The target is a DUF4145 domain-containing protein from Pseudomonadota: MTAEQRMQIYLSECALHVTVLDEGLAEARVWMPLSADTSIGKEMLRVFDQIAYRFAKLQDSMGEKVLPLILELAQETVPANATFTEKLNRLERIGAIPAADEWKRFRAIRNALAHEYPDDPELRASAINRFLGGAAKLSTLYKFVKAYVAEHFPDVDCKDEQKPGYPTG

The starting binder is a nanobody, numbered sequentially along its chain: EVQLQASGGGLVQPGGSLRLSCAASGITSRKNTMSWYRQAPGKQREVVATILSNGFTYYQDSVEGRFTISRDMAKNTVYLQMNSLKPEDTAVYFCNAIEKKRGIDPYWGQGTQVTVSS

Here is the predicted structure of the unmutated complex.
Amino acid sequence: MTAEQRMQIYLSECALHVTVLDEGLAEARVWMPLSADTSIGKEMLRVFDQIAYRFAKLQDSMGEKVLPLILELAQETVPANATFTEKLNRLERIGAIPAADEWKRFRAIRNALAHEYPDDPELRASAINRFLGGAAKLSTLYKFVKAYVAEHFPDVDCKDEQKPGYPTG
Amino acid sequence: EVQLQASGGGLVQPGGSLRLSCAASGITSRKNTMSWYRQAPGKQREVVATILSNGFTYYQDSVEGRFTISRDMAKNTVYLQMNSLKPEDTAVYFCNAIEKKRGIDPYWGQGTQVTVSS
């Protein structure tokens, strides 16, 4: 399987996560911003949990699959022992991600989810608002990366709805 | 040879506006990425906004909603419309272009000073 074919598969996997993530964010928008007075009901928790799950899945797929494969497609040589931070800096240098430091913030947001429920309602609301904002930024970053791949690697088929044997119009 | 020429900086009061432009010459691929970066005294250079040739845009959080990046593909020129300027926007602004030919090659222009002072 070529690197271009692998990238098509990886972007399609990410798109499934992004679709559900964006649906969840749209649902959550009617509650935002949360305040200390906001009662967090069962329906809200289900939406937040779905966003968190898809955020983590999208971040994992991008960090483990899409982003490293861009370096391969661009013929960027990295040492076998290169840290992920070194790979992010290379990706920023070639324009594949706008800011390596933004990726670190996504990781911090994901890690903070385990401590999402402080006793103080104001701190809780603030933490959820930051998480939802970070999830929206990750969705935007994925779309940037997909657009970058389409622009710089035209042999990658970036259309997610394409199926074998069906003509498209 | 790719050459980038940034202009449009100046001194403005808080709440004011500026429009930066960066004309690029020598770019041969229509598939290129253009960005604005800034560097304040004693700070690291940071991305402000990026635009792909297909029109997709990206903004740093601190400028989103206030700044708009755009481009004129026919002129190979990128613009940064800067509204609601704040003192923390004071920096030298640089344009950058990334073009794929055999590899992916970044090119940098000279900076233009933006000063926001009351």
């Amino acid at each position: 399987m070529t690197a271009e074919q692998r990238m098509q598969i990886y972007l399609s996997e990410c798109a499934l996560h992004v679709t559900v993530l964006d649906e969840g964010l749209a649902e959550a928008r009617v509650w935002m911003p949360l305040s200390a007075d906001t009662s967090i009901g069962k329906e809200m928790l289900r939406v937040f949990d779905q966003i968190a799950y898809r955020f983590a899945k999208l971040q994992d797929s991008m960090g483990e699959k899409v982003l490293p494969l861009i370096l391969e497609l661009a013929q960027e040589t990295v040492p076998a022992n290169a840290t992920f931070t070194e790979k992010l800096n290379r990706l920023e240098r070639i324009g594949a991600i706008p800011a390596a430091d933004e990726w670190k913030r996504f990781r911090a947001i994901r890690n903070a989810l385990a401590h999402e429920y402080p006793d103080d309602p104001e701190l809780r609301a603030s933490a959820i608002n930051r998480f939802l904002g970070g999830a929206a930024k990750l969705s935007t970053l994925y779309k940037f990366v997909k657009a970058y791949v389409a622009e710089h690697f035209p042999d990658v088929d970036c259309k997610d709805e394409q199926k074998p044997g069906y003509p498209t119009g | 040879e790719v050459q980038l020429q940034a202009s449009g900086g100046g001194l403005v009061q808080p709440g004011g506006s500026l429009r930066l432009s960066c004309a690029a010459s020598g770019i041969t691929s229509r598939k290129n990425t253009m960005s604005w970066y800034r560097q304040a005294p004693g700070k690291q250079r940071e991305v402000v906004a990026t635009i792909l040739s297909n029109g997709f845009t990206y903004y740093q959080d601190s400028v989103e909603g206030r700044f708009t990046i755009s481009r004129d593909m026919a002129k190979n020129t990128v613009y940064l419309q800067m509204n609601s300027l704040k003192p923390e926007d004071t920096a030298v602004y640089f344009c950058n272009a990334i073009e794929k030919k055999r590899g992916i090659d970044p090119y940098w222009g000279q900076g233009t000073q933006v000063t926001v002072s009351s």

All structures and effects on binding here are computed by a model, not measured.

Does Ser53Phe/Asn54Leu/Tyr58Arg/Pro106Tyr leave predicted binding intact? No, it impairs it severely, and the model cannot place the variant reliably. In the starting binder's CDR2, Ser53 hydrogen-bonds to the target's Glu151 through both side chain and backbone. Tyr58 rests against the target's Pro98, Thr140 and Phe144 and hydrogen-bonds to its Glu102. Losing the serine hydroxyl or putting a charge on that largely nonpolar patch could each be costly. Binder residues 54 and 106 only graze the target.

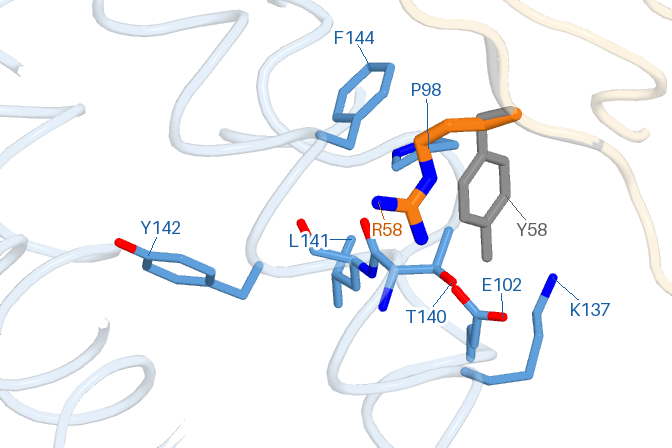
Tyr58Arg, overlaid on the parent's pose near the target's Pro98, Glu102 and Phe144, with the old side chain gray, the new one orange and target residues blue. These views use one predicted model apiece and draw its polar contacts as dashes; the discussion ignores those that don't recur across predictions.

True or false: Thr50Trp/Phe56Trp/Lys100Glu/Ile104Met makes the nanobody a weaker predicted binder. True, much weaker, with no dependable pose. The binder's Thr50 and Phe56 both lean on the target's helical Phe144, where two tryptophans may be too bulky. In CDR3, Lys100 hydrogen-bonds to the target's His152 backbone, which glutamate's side chain is ill suited to do, and Ile104 touches the target's Ile94 and Phe153.

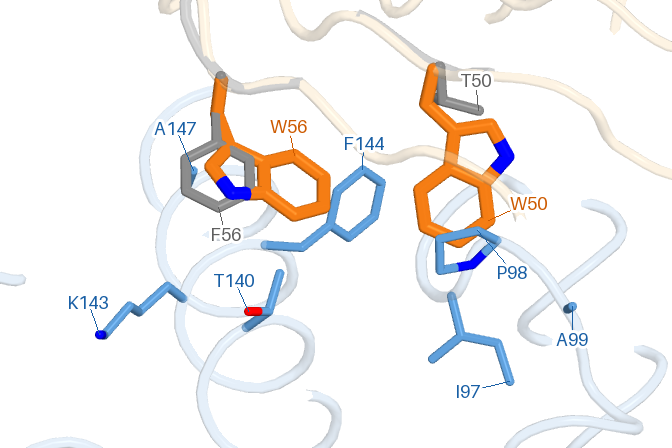
Phe56Trp and Thr50Trp, overlaid on the parent's pose near the target's Pro98, Lys143, Phe144 and Ala147.

Tighter or looser binding predicted after Lys31Tyr/Leu52Pro/Tyr58Leu/Tyr59His? Far looser, and the binding mode becomes uncertain. The binder's Leu52 covers the target's Phe144 and Ala147; proline would shorten that reach and might distort CDR2. Leucine at 58 cannot hydrogen-bond as tyrosine does. The binder's Lys31 lies against the target's Glu151, and its Tyr59 bonds to the target's Lys137 through the backbone, but no mutation can be blamed individually.

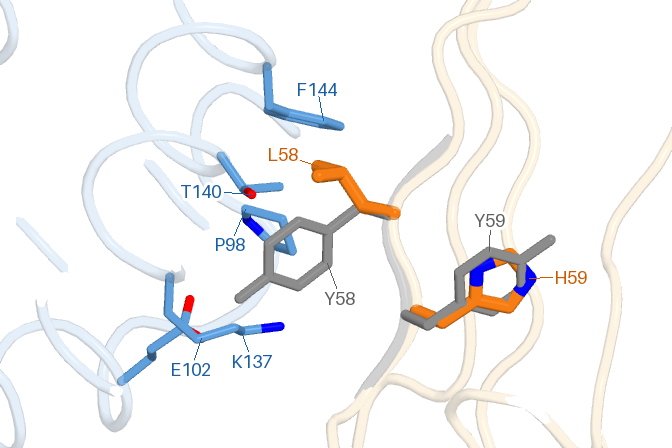
Tyr58Leu and Tyr59His, overlaid on the parent's pose near the target's Pro98, Glu102, Lys137 and Phe144.

Can you tell whether Leu52Tyr/Phe56Tyr/Tyr58Ser/Ile98Glu damages the interface? Yes, predicted binding suffers badly, and no convincing complex emerges. The binder's Leu52, Phe56 and Tyr58 surround the target's Phe144, while Ile98 in CDR3 meets the target's Ile94. Adding hydroxyls, removing a ring and placing a carboxylate against isoleucine plausibly spoil these oily contacts.

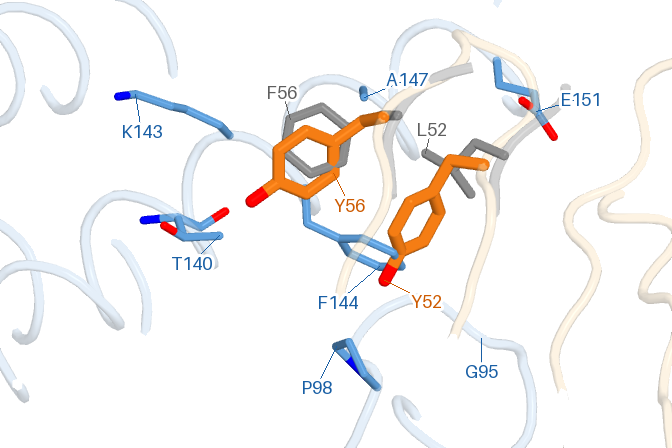
Phe56Tyr and Leu52Tyr, overlaid on the parent's pose near the target's Lys143, Phe144, Ala147 and Glu151.

Is computed binding preserved with Lys31Ile/Thr33Ile/Asn54Ser/Lys100Glu? No, it is impaired. In the binder's CDR1, Ile33 trades threonine's hydrogen bonds to the target's Glu151 and His152 for packing against Tyr148 and His152. Binder positions 31 and 100 lose steady contact, and Asn32 loses its backbone bond to Glu151. The binder's new Ser54 does hydrogen-bond to Glu151, apparently without making up the difference. Removing two lysines and adding an acid may also be unwelcome near that glutamate.

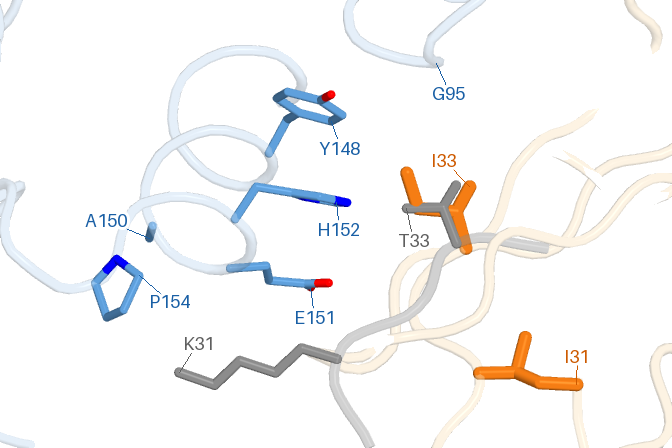
Thr33Ile and Lys31Ile near the target's Tyr148, Glu151 and His152.

True or false: Tyr58Gln alone weakens predicted binding. True, and by a wide margin. Glutamine still touches the target's Pro98 and Phe144, but loses Thr140 and the hydrogen bond to Glu102. The binder's Asn32 and Tyr59 also lose their backbone bonds, while its Tyr37 and Val47 pick up the target's Glu92. These distant changes suggest that the whole nanobody shifts when a flexible amide replaces the ring.

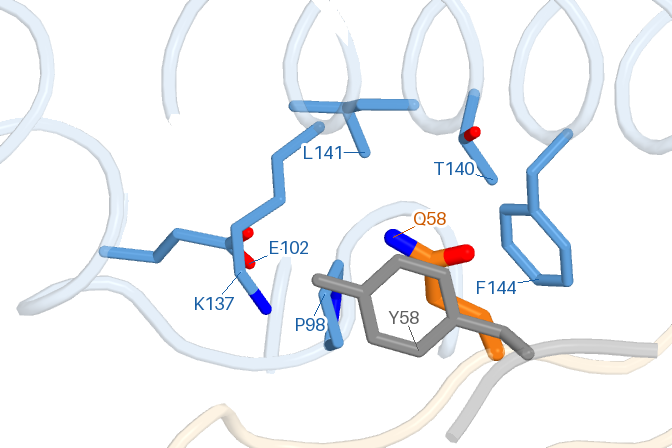
Tyr58Gln near the target's Pro98, Glu102, Thr140 and Phe144.

Should we expect tighter or looser binding after Thr50Met? Tighter. Threonine at this CDR2 position reaches only the target's Phe144, whereas methionine also reaches Gly95 and Pro98 in a target loop. A longer, flexible, nonpolar side chain seems to fill the space between loop and helix. Elsewhere, the binder's Pro106 settles against the target's Arg93, and its Tyr58 leaves Thr140. This variant becomes the parent sequence.

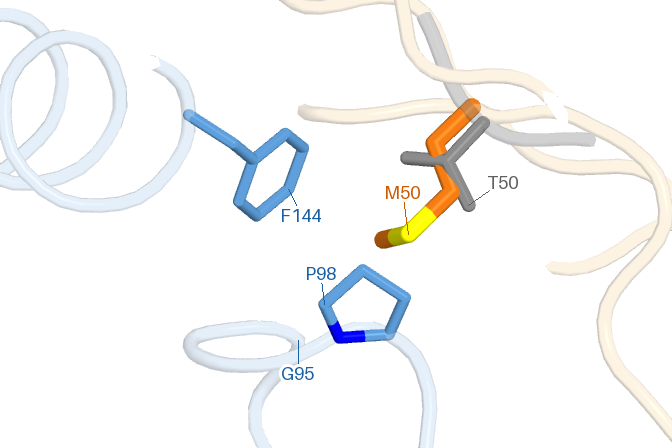
Thr50Met near the target's Gly95, Pro98 and Phe144.

Would you say Gly103Asn, in CDR3, harms the interface? Yes, predicted binding suffers. Glycine barely reaches the target's Ala74, and asparagine merely brushes Ala74, Gln75 and Glu76. The binder's Lys31 gains a bond to the target's Glu151 backbone, but its Thr33 loses the bond to His152, and its Val47 and Met50 lose Pro98 and Gly95, respectively. The local contacts explain little; perhaps the loop needs glycine's flexibility.

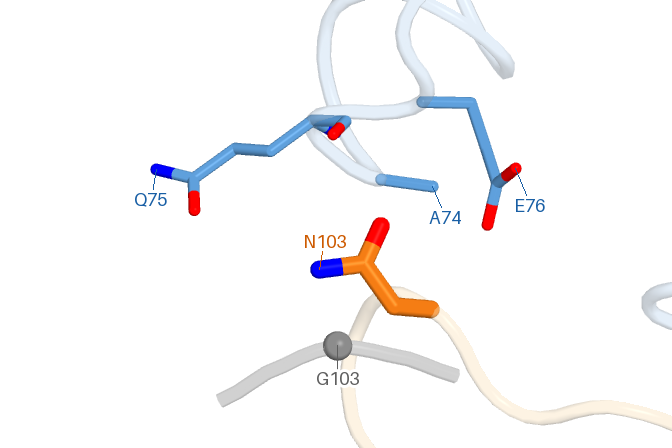
Gly103Asn near the target's Ala74, Gln75 and Glu76.

Does predicted binding survive Leu52Gln/Ser53Asn/Tyr58Leu/Lys100His? No, it falls sharply, leaving no trustworthy pose. In the parent sequence, Leu52 now lies against the target's Ala147, Tyr148 and Glu151, and Ser53 still bonds to Glu151. Two amides may disturb that close fit along the helix. The variant also gives up the binder's Tyr58 ring and alters Lys100, which rests on the target's His152 and Phe153.

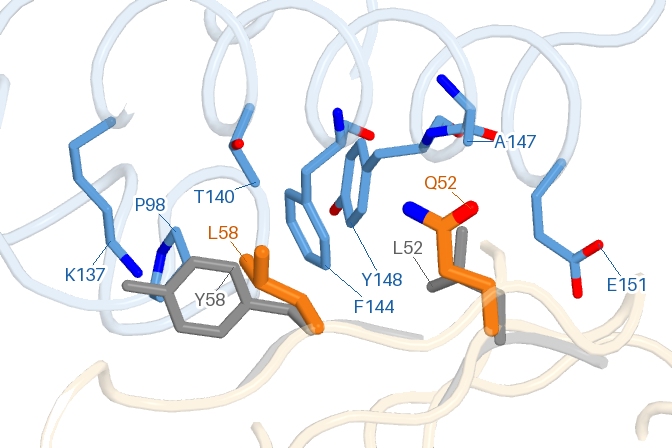
Tyr58Leu and Leu52Gln, overlaid on the parent's pose near the target's Pro98, Phe144, Ala147 and Tyr148.

True or false: Thr33Pro/Leu52Gly/Ser53Arg/Pro106Ile yields a weaker binder in the model. True, far weaker, and its placement is unresolved. Proline removes the hydroxyl with which the binder's Thr33 can bond to the target's His152, and glycine strips away Leu52's packing. Arginine might complement the target's Glu151 in charge, but could be too long for serine's place. The effect of isoleucine beside the target's Arg93 cannot be separated out.

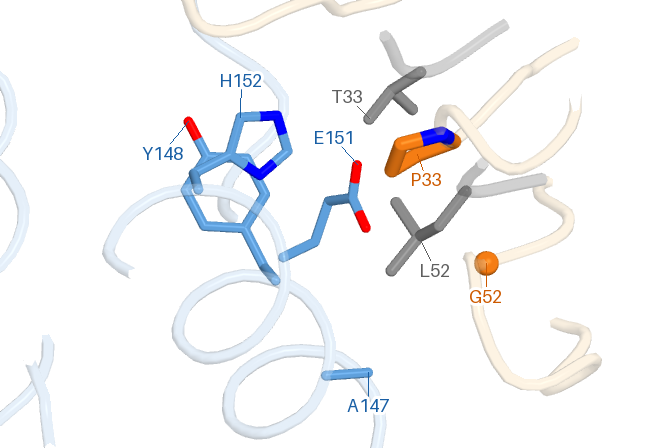
Thr33Pro and Leu52Gly near the target's Ala147, Tyr148, Glu151 and His152.

Is modelled binding tighter or looser with Asn32Tyr/Met50Gly/Ser53Arg/Pro106Asp? Much looser, again without a settled pose. Glycine removes the methionine that spans the target's Gly95, Pro98 and Phe144, probably leaving a hollow, and the binder's Ser53 hydroxyl goes too. The binder's Asn32 has little contact to lose. Any attraction between the new Asp106 and the target's Arg93 fails to rescue the combination.

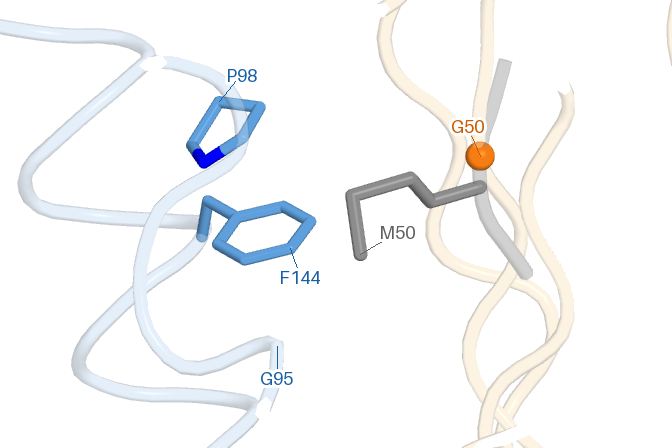
Met50Gly near the target's Gly95, Pro98 and Phe144.

Could you say whether Tyr58Thr damages the interface? No, predicted binding holds about level, and the parent sequence stays as it is. Threonine keeps the target's Phe144 but gives up Pro98 and the bond to Glu102, and the binder's Asn54 loses a backbone bond to Glu151. So neither the ring nor its hydrogen bond is essential here. The contacts do not explain why threonine fares better than glutamine did, though Met50, absent then, may now cover Pro98 well enough.

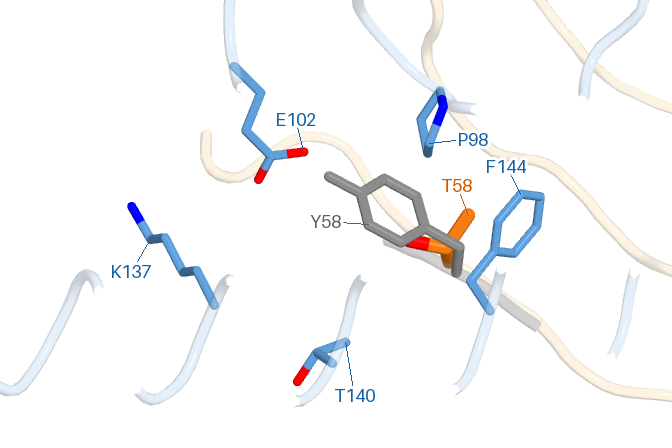
Tyr58Thr near the target's Pro98, Glu102 and Phe144.

Does Asn32Gln/Tyr58Asn/Ile104Leu/Pro106Asn leave computed binding intact? No, it is greatly impaired, and the model finds no firm arrangement. The binder's Ile104 nestles against the target's Ala74, Ile94 and Phe153, and its Pro106 against Arg93. Changing the branching of one and the rigidity of the other might reshape CDR3. The binder's Asn32 is marginal, while asparagine at 58 puts another amide by the target's Phe144.

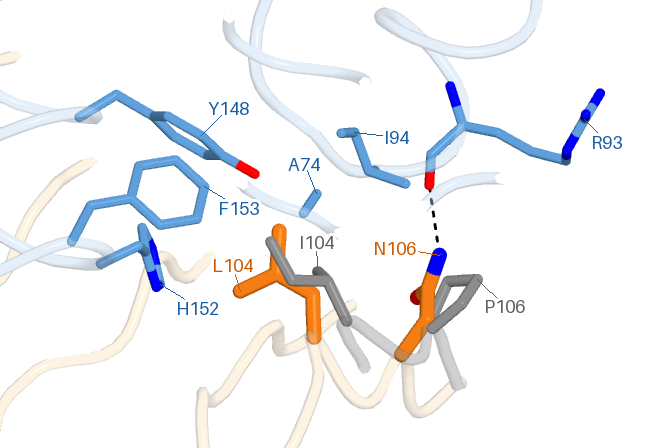
Ile104Leu and Pro106Asn near the target's Ala74, Arg93, Ile94 and Phe153.

True or false: Asn32Lys/Phe56Tyr/Tyr58His/Tyr59Arg lowers predicted affinity. True, substantially. The binder's Tyr56 keeps the target's Lys143 and Ala147 but loses Phe144, and its His58 keeps Pro98 and Phe144 without bonding to Glu102. The binder's Lys32 gains a backbone bond to the target's Glu151 as Asn54 loses one, and position 59 has no steady contact before or after. A poorer nonpolar cover around Phe144 is one possible cause.

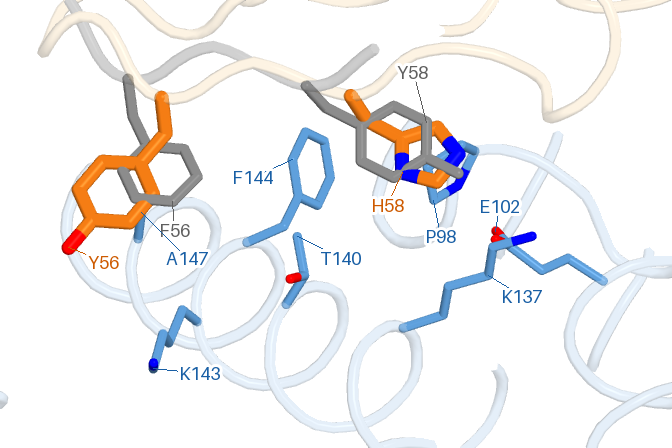
Phe56Tyr and Tyr58His near the target's Pro98, Glu102, Lys143, Phe144 and Ala147.

Tighter or looser, by prediction, after Ser53Lys/Asn54Met/Ile98Phe/Pro106Trp? Far looser, with no credible docking. The binder's Ser53 and Asn54 both hydrogen-bond to the target's Glu151, and longer side chains might unsettle that turn. In CDR3, large rings replace Ile98 and Pro106, which touch the target's Ile94 and Arg93, so crowding is plausible there too.

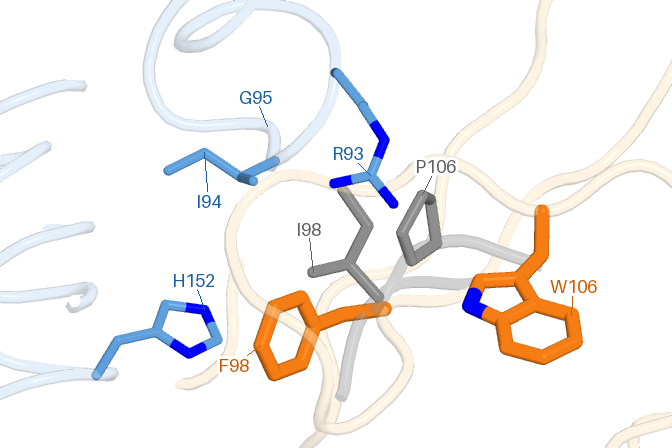
Ile98Phe and Pro106Trp, overlaid on the parent's pose near the target's Arg93, Ile94 and Gly95.

Would you be able to tell whether Asn32Asp/Phe56Val/Tyr58Trp/Pro106His damages the interface? No, it is predicted to benefit binding, and the variant is carried forward. The binder's Trp58 keeps tyrosine's contacts, including the bond to the target's Glu102, and adds packing against Ala99 and Glu102. Its Val56 gives up the target's Lys143 but retains Phe144 and Ala147. Its His106 hydrogen-bonds to the target's Arg93 backbone, where proline only packed, while Asp32 remains peripheral.

Elsewhere, the binder's Asn54 bonds to the target's Ala147 backbone and its Glu64 forms a salt bridge with Lys137. Against that, the binder's Asp61 approaches the like-charged Glu102, and its Thr33, Val47 and Met50 lose His152, Pro98 and Gly95, respectively. The broader ring and new bonds may explain the gain, but no mutation can take sole credit.

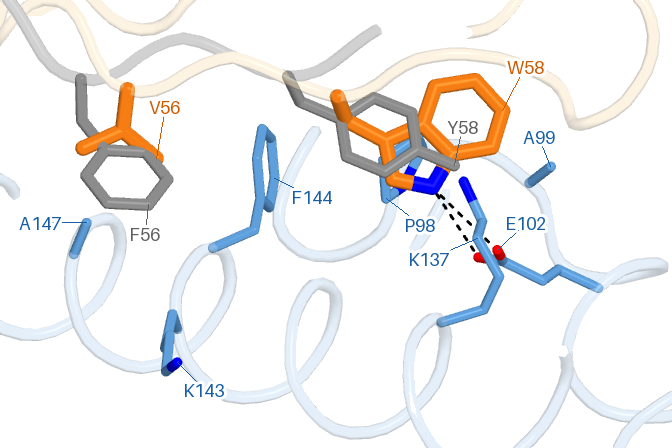
Tyr58Trp and Phe56Val near the target's Pro98, Ala99, Glu102, Phe144 and Ala147.

The best design thus carries Asn32Asp/Thr50Met/Phe56Val/Tyr58Trp/Pro106His, with a confidently modelled interface and far better predicted binding than the start: EVQLQASGGGLVQPGGSLRLSCAASGITSRKDTMSWYRQAPGKQREVVAMILSNGVTWYQDSVEGRFTISRDMAKNTVYLQMNSLKPEDTAVYFCNAIEKKRGIDHYWGQGTQVTVSS

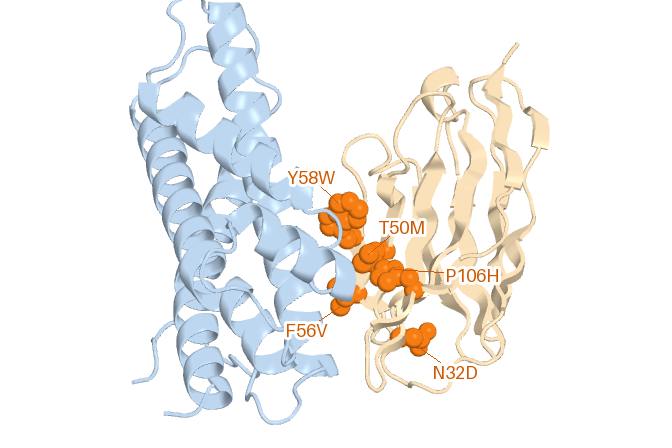
The whole final complex, with the target pale blue, the binder pale orange and side chains that differ from the start as orange spheres.

What, then, does this target want? The predictions favor nonpolar cover for its Pro98, Phe144 and Ala147, supplied by methionine at binder position 50, leucine at 52, valine or phenylalanine at 56, and tryptophan at 58, although tyrosine and threonine also serve there alongside Met50. Only Thr50Met is shown to help on its own.

Around that patch, they favor the binder's small, polar Ser53 and Asn54 against the target's Glu151, its Asp61 and Glu64 against Lys137, its Ile98 and Ile104 against Ile94, and a hydrogen-bond donor at 106 for the Arg93 backbone. They argue against glutamine at binder position 58 and asparagine at 103, each harmful alone. Replacing the binder's Leu52 or Ser53 also looks risky: every such variant fares far worse, though always in company with other mutations.